# Mutating an antibody against a Methanobacterium DUF4258 protein

The target is a DUF4258 domain-containing protein from Methanobacterium, and the sequence used may cover just one domain of it. The binder is an antibody Fv, with its heavy and light chains each numbered sequentially.

Target: MTSPIAHALTRLSECNQNQIEIGPHAKDRMEDRNINENLIYDYLVKKDVSGILQQRKNRFKLFYKQDDSRINHDLIIIIDFENSKEKDIKVVTTYEQSVKVRER

Starting design: VH: EVQLVESGGGLVQPGGSLRLSCAASGFTIRNYAMHWVRQAPGKGLEWVASIYADDGFTSYADSVKGRFTISADTSKNTAYLQMNSLRAEDTAVYYCARDRGDEYSGWNGFDYWGQGTLVTVSS VL: DIQMTQSPSSLSASVGDRVTITCRASQSIDNDLAWYQQKPGKAPKLLIYSASTLQSGVPSRFSGSRSGTDFTLTISSLQPEDFATYYCQQNLAPPFTFGQGTKVEIK

The site lies mostly on strands of the target, taking in Leu53, Gln54, Gln55, Arg56, Arg59, Lys61, Phe63, Ile76, Val92, Tyr95, Gln97 and Ser98. Lys57 in a loop and His25 in a helix complete it.

Every structure and binding outcome here is computed, and none is measured. Each mutant is made from the working design, the best so far, and compared with it.

## 1. Light D30E

Light Asp30, in CDR-L1, rests against target Gln97. If we introduce D30E, does predicted binding go down?

No, it goes up. Glu30 keeps that contact and adds a salt bridge with target Lys61, probably because the extra methylene brings the charge within reach. D30E joins the working design.

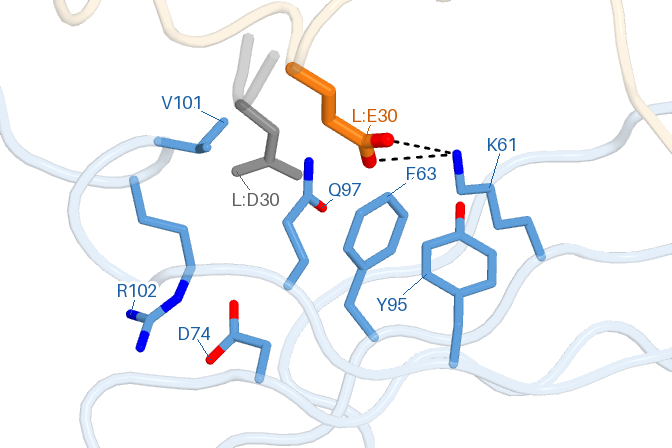
Light D30E near target Lys61, Tyr95 and Gln97, with the old side chain gray, the new one orange and target residues blue. Throughout, dashed lines are the polar contacts of just the one model drawn; some don't hold up in repeat predictions, and the text doesn't count them.

## 2. Heavy W107P

Heavy Trp107, in CDR-H3, lies against target Gln55. Would W107P be expected to help or hurt the interaction?

Hurt, and badly: the mutant cannot be placed reliably on the target. Proline removes a broad ring and constrains the backbone, and either could be responsible.

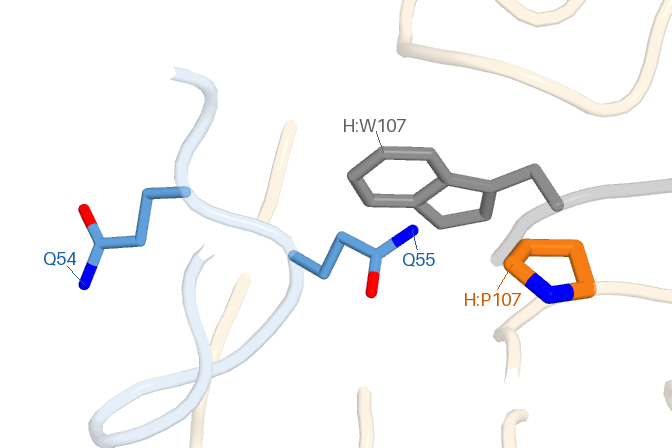
Heavy W107P beside target Gln54 and Gln55.

## 3. Heavy F57H

Heavy Phe57, in CDR-H2, lies along target Gln54, Gln55, Arg56 and Lys57. Would F57H leave the antibody binding any differently in the model?

Yes, far more weakly, with no dependable binding geometry. Histidine is still aromatic, but its smaller, more polar ring may cover this stretch poorly.

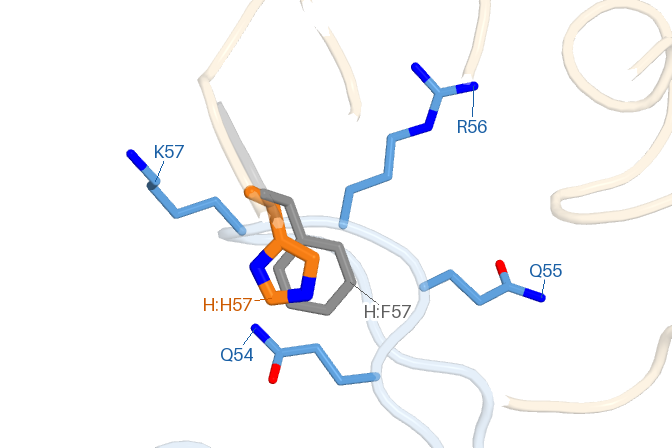
Heavy F57H laid onto the earlier pose, by target Gln54 to Lys57.

## 4. Heavy F57G

Does F57G, which strips the same heavy-chain side chain away from target Gln54 to Lys57, compromise predicted binding?

Yes, severely, and again no credible complex emerges. Both substitutions suggest that this position needs a large nonpolar face.

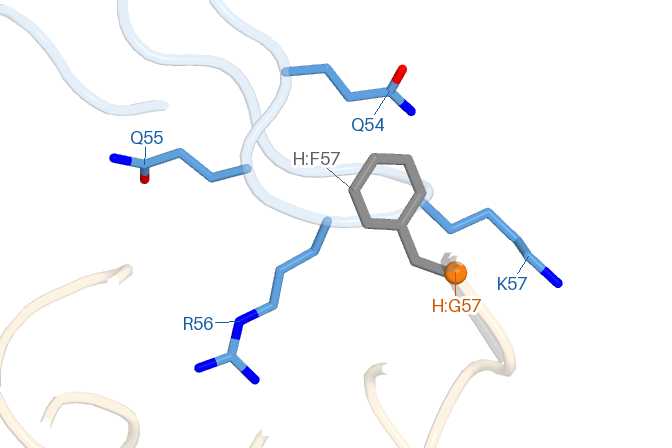
Heavy F57G laid onto the earlier pose, by target Gln54 to Lys57.

## 5. Heavy G106L

Heavy Gly106, in CDR-H3, only grazes target Gln55. Does the G106L mutant gain or lose predicted affinity?

It loses affinity. Leu106 meets target Arg56, while heavy Tyr104 gains a backbone hydrogen bond to target Arg59 and a contact with Thr93. These additions do not explain the loss, though leucine may be bulky enough to displace the loop.

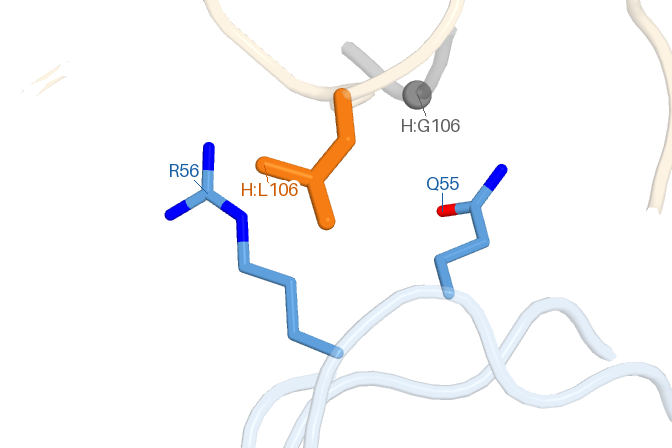
Heavy G106L near target Gln55 and Arg56, with the old binder laid onto the new pose.

## 6. Heavy E103V

Heavy Glu103, in CDR-H3, hydrogen-bonds through its backbone to target Arg59. With E103V, does modelled binding go down?

Yes, it drops. The backbone bond survives, so the contacts offer no explanation. Perhaps a negative charge is useful near target Arg56 and Arg59 even without a salt bridge.

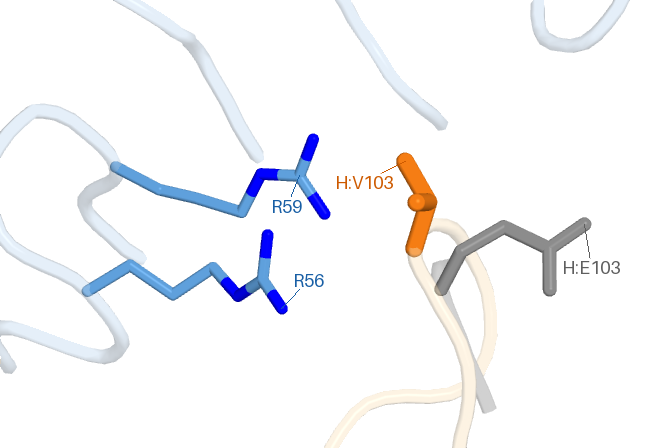
Heavy E103V beside target Arg56 and Arg59.

## 7. Heavy Y52W

Heavy Tyr52, in CDR-H2, sits against target Arg56. Would Y52W help or hurt the predicted interaction?

Help. Trp52 stays against the arginine and adds a hydrogen bond to the backbone of target Gln55. The indole probably suits the spot by offering both a broad face and an NH donor. Y52W is carried forward.

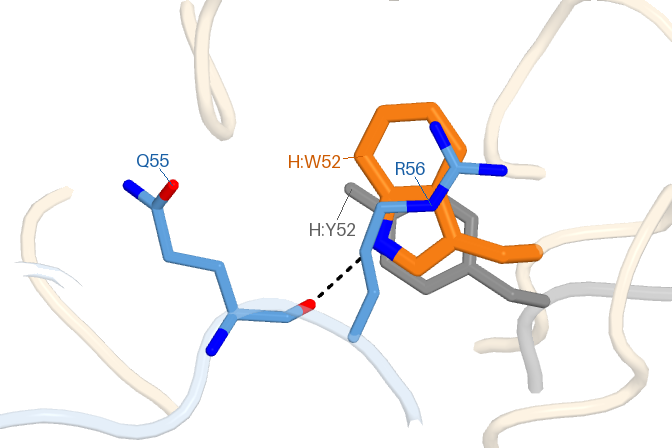
Heavy Y52W beside target Gln55 and Arg56.

## 8. Heavy F57T + E103I

Heavy Phe57 covers target Gln54 to Lys57, and the backbone of heavy Glu103 bonds to target Arg59. Would F57T + E103I be expected to bind any differently from the working design?

Yes, much more weakly, with no trustworthy placement. Both positions have already suffered from single substitutions, so either mutation could contribute.

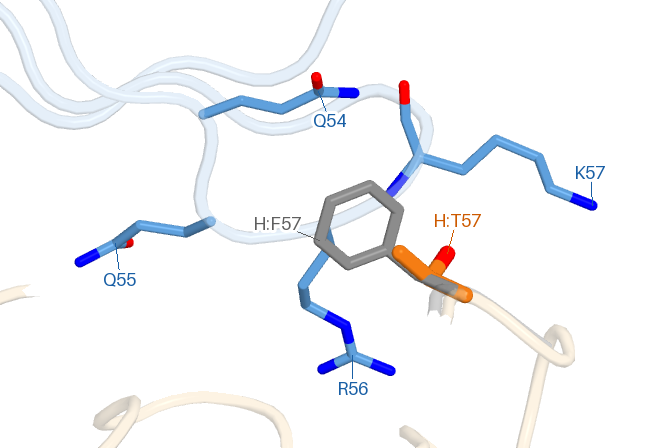
Heavy F57T laid onto the earlier pose, by target Gln54 to Lys57.

## 9. Heavy Y104T + light E30W

Heavy Tyr104, in CDR-H3, touches target His25. Light Glu30 pairs with target Lys61, touches Gln97 and by now also hydrogen-bonds to Tyr95. Does heavy Y104T + light E30W compromise modelled binding?

Yes, greatly, and the docking becomes uncertain. An aromatic ring and a salt-bridging charge disappear together, so their effects cannot be separated.

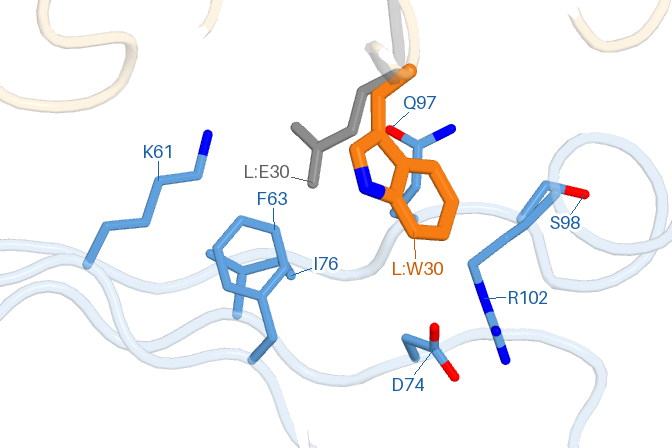
Light E30W laid onto the earlier pose, near target Lys61, Phe63 and Gln97.

## 10. Heavy A33E

Heavy Ala33, in CDR-H1, has no lasting contact with the target. Is the A33E mutant predicted to gain or lose affinity?

It loses affinity. Glu33 makes no lasting contact either, but heavy Trp52 loses its hydrogen bond to target Gln55, and heavy Asp54 its salt bridge with Arg56. Light Ser28 newly touches target Val101 and light Glu30 hydrogen-bonds to Gln97, apparently too little to compensate. The larger, charged residue may disturb neighbouring CDR-H2.

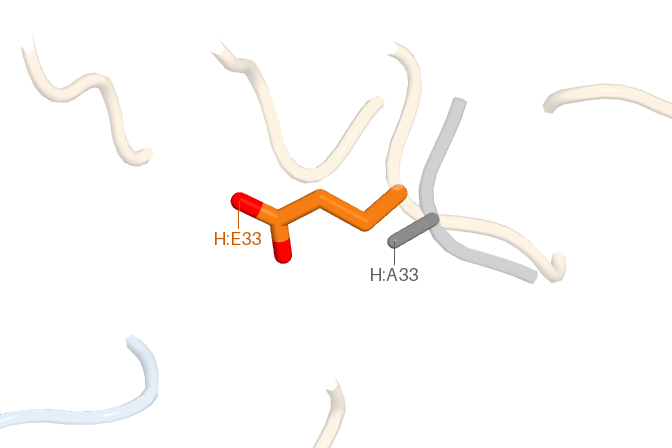
Heavy A33E, with no target residue close enough to be drawn.

## 11. Heavy D55E

Heavy Asp55, in CDR-H2, nestles against target Lys57 and makes hydrogen bonds with it, one through its own backbone and one to the lysine's. If we introduce D55E, does computed binding go down?

Yes, it falls. Glu55 touches and salt-bridges target Arg56 and still bonds to the Lys57 backbone, but loses the other hydrogen bond and the packing there. The shorter side chain's fit seems worth more than a new charge pair.

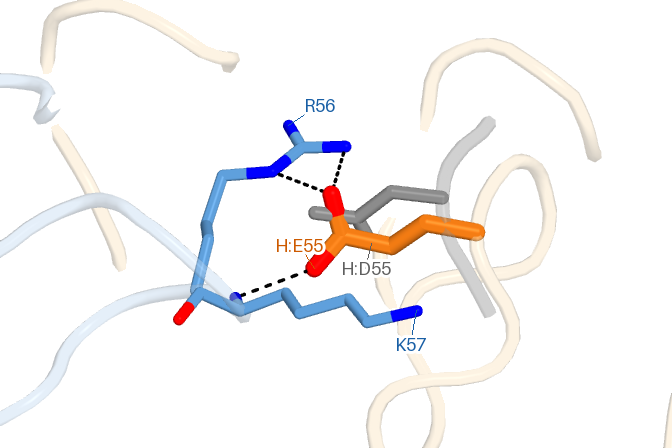
Heavy D55E beside target Arg56 and Lys57.

## 12. Heavy W52E + D54Y

Heavy Trp52 bonds to the backbone of target Gln55 and leans on Arg56, which heavy Asp54 holds in a salt bridge. Would W52E + D54Y help or hurt in the prediction?

Hurt, by a wide margin, leaving no convincing complex. An aromatic and an acid are still present, so their placement probably matters, though neither mutation can be blamed alone.

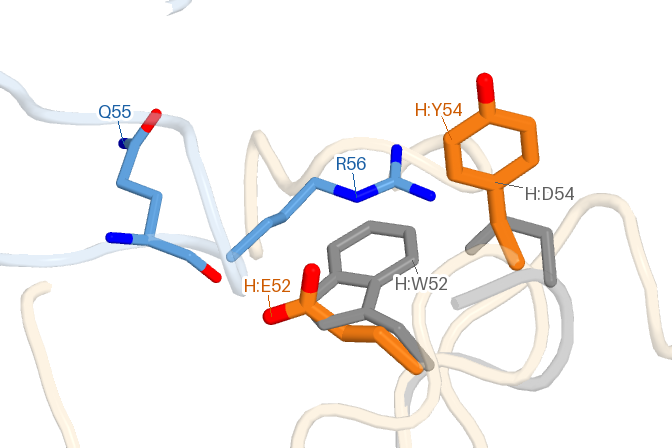
Heavy W52E + D54Y laid onto the earlier pose, by target Gln55 and Arg56.

## 13. Heavy S105L + G106A

In CDR-H3, heavy Ser105 makes no persistent target contact and heavy Gly106 just brushes target Gln55. Would S105L + G106A change how the antibody is predicted to bind?

Yes, it binds more strongly in the model. Ala106 settles against Gln55, while Leu105 has no regular target partner. A methyl may fit where leucine at 106 was too large, but Leu105 could also shape the loop, so the credit belongs to the pair. Both enter the working design.

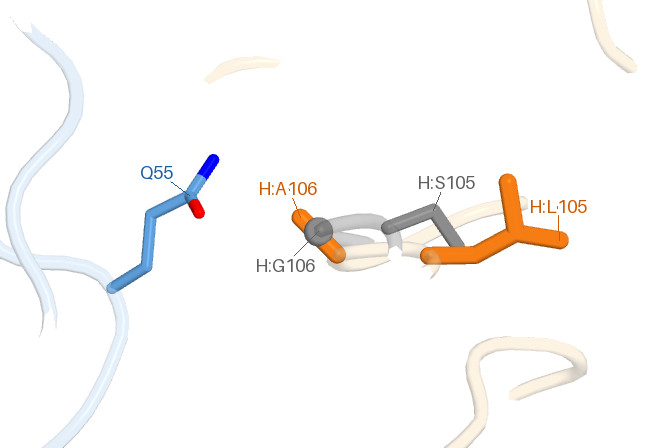
Heavy S105L + G106A near target Gln55.

## 14. Heavy D55P + light L92V

Heavy Asp55 hydrogen-bonds with target Lys57, and light Leu92, in CDR-L3, contacts target Leu53. Does heavy D55P + light L92V compromise predicted binding?

Yes, drastically, and the antibody's position becomes unreliable. Proline lacks both the carboxylate and a backbone NH, while valine shortens a hydrophobic side chain. Either could matter.

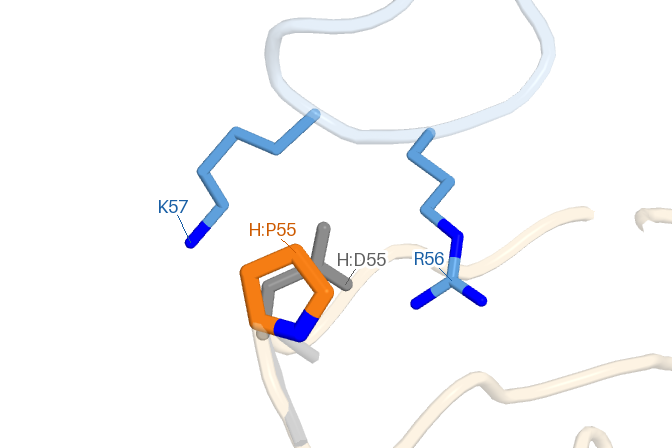
Heavy D55P laid onto the earlier pose, by target Arg56 and Lys57.

## 15. Heavy Y104R

Heavy Tyr104 rests on target His25. Does the Y104R mutant gain or lose computed affinity?

It loses a great deal. The antibody shifts on the target, and Arg104 finds no stable partner. Besides removing the ring, the mutation adds positive charge at an already basic site, which may be unfavourable.

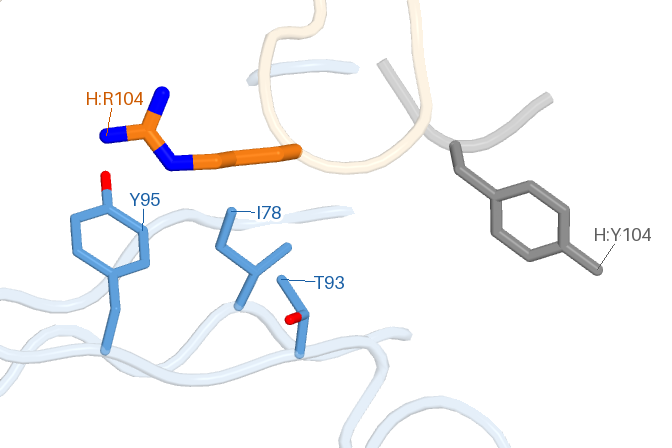
Heavy Y104R near target Ile78, Thr93 and Tyr95, with the old binder laid onto the new pose.

## 16. Heavy Y104S

If heavy Y104S replaces that same ring against target His25, does predicted binding go down?

Yes, it drops, though less than with arginine. Ser104 still touches His25 and even hydrogen-bonds to it. A small polar group apparently cannot make up for the aromatic surface.

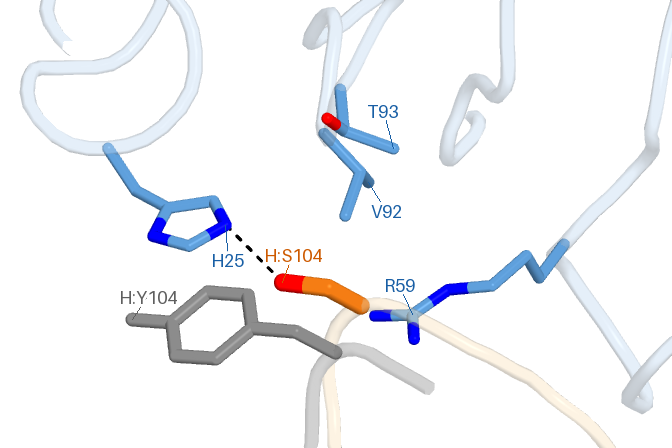
Heavy Y104S near target His25, Arg59, Val92 and Thr93.

## 17. Heavy W52Y + D99L

Heavy Trp52 engages target Gln55 and Arg56, while heavy Asp99, in CDR-H3, has no consistent target contact. Would W52Y + D99L be expected to help or hurt?

Hurt, heavily: no well-defined complex is predicted. Earlier designs docked with Tyr52, which raises the suspicion that Asp99 supports its loop, but D99L is not tested alone.

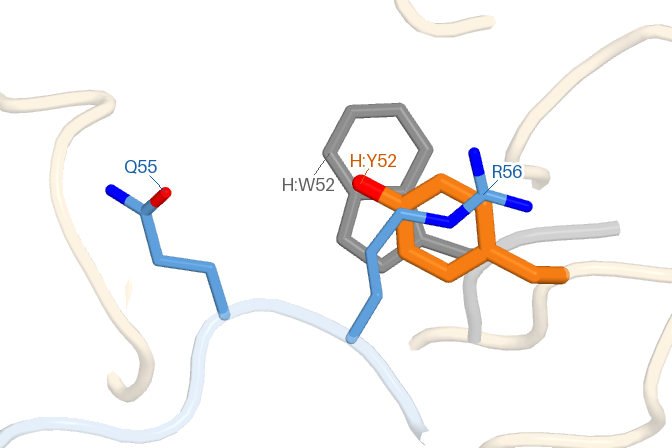
Heavy W52Y laid onto the earlier pose, by target Gln55 and Arg56.

## The resulting design

The best design is mutant 13, carrying heavy Y52W + S105L + G106A and light D30E. It is predicted to bind far better than the starting design, with moderate confidence in the modelled interface.

Final design: VH: EVQLVESGGGLVQPGGSLRLSCAASGFTIRNYAMHWVRQAPGKGLEWVASIWADDGFTSYADSVKGRFTISADTSKNTAYLQMNSLRAEDTAVYYCARDRGDEYLAWNGFDYWGQGTLVTVSS VL: DIQMTQSPSSLSASVGDRVTITCRASQSIENDLAWYQQKPGKAPKLLIYSASTLQSGVPSRFSGSRSGTDFTLTISSLQPEDFATYYCQQNLAPPFTFGQGTKVEIK

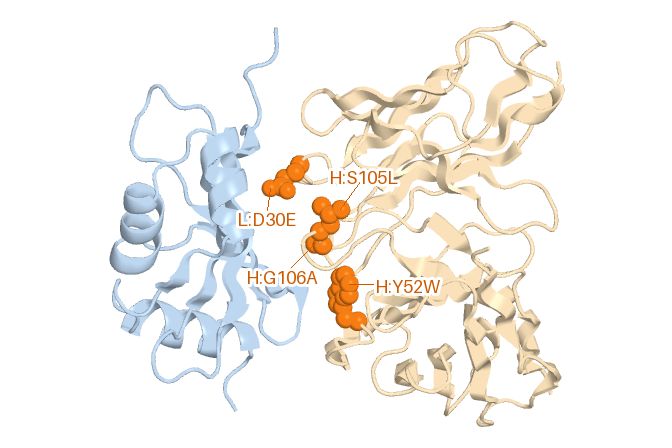
The final complex, with the target pale blue, the binder pale orange and side chains that differ from the start as orange spheres.

## What this target wants

The predictions favour aromatic cover over target Gln54 to Lys57, supplied by heavy Trp52, Phe57 and Trp107, with heavy Tyr104 against target His25. Heavy Ala106, accompanied by Leu105, adds a small contact at target Gln55. Light Leu92 and Ala93 give target Leu53 nonpolar partners, although neither is tested alone.

They also favour acids of the right length at this basic site: light Glu30 for target Lys61, heavy Asp54 for Arg56, heavy Asp55 for Lys57 and heavy Glu103 near Arg59.

The models argue against shrinking the aromatics, putting arginine at heavy 104, or placing leucine at heavy 106 or glutamate at heavy 33. Residues that make no target contact still deserve care, and a new hydrogen bond or salt bridge may not repay the loss of a close fit.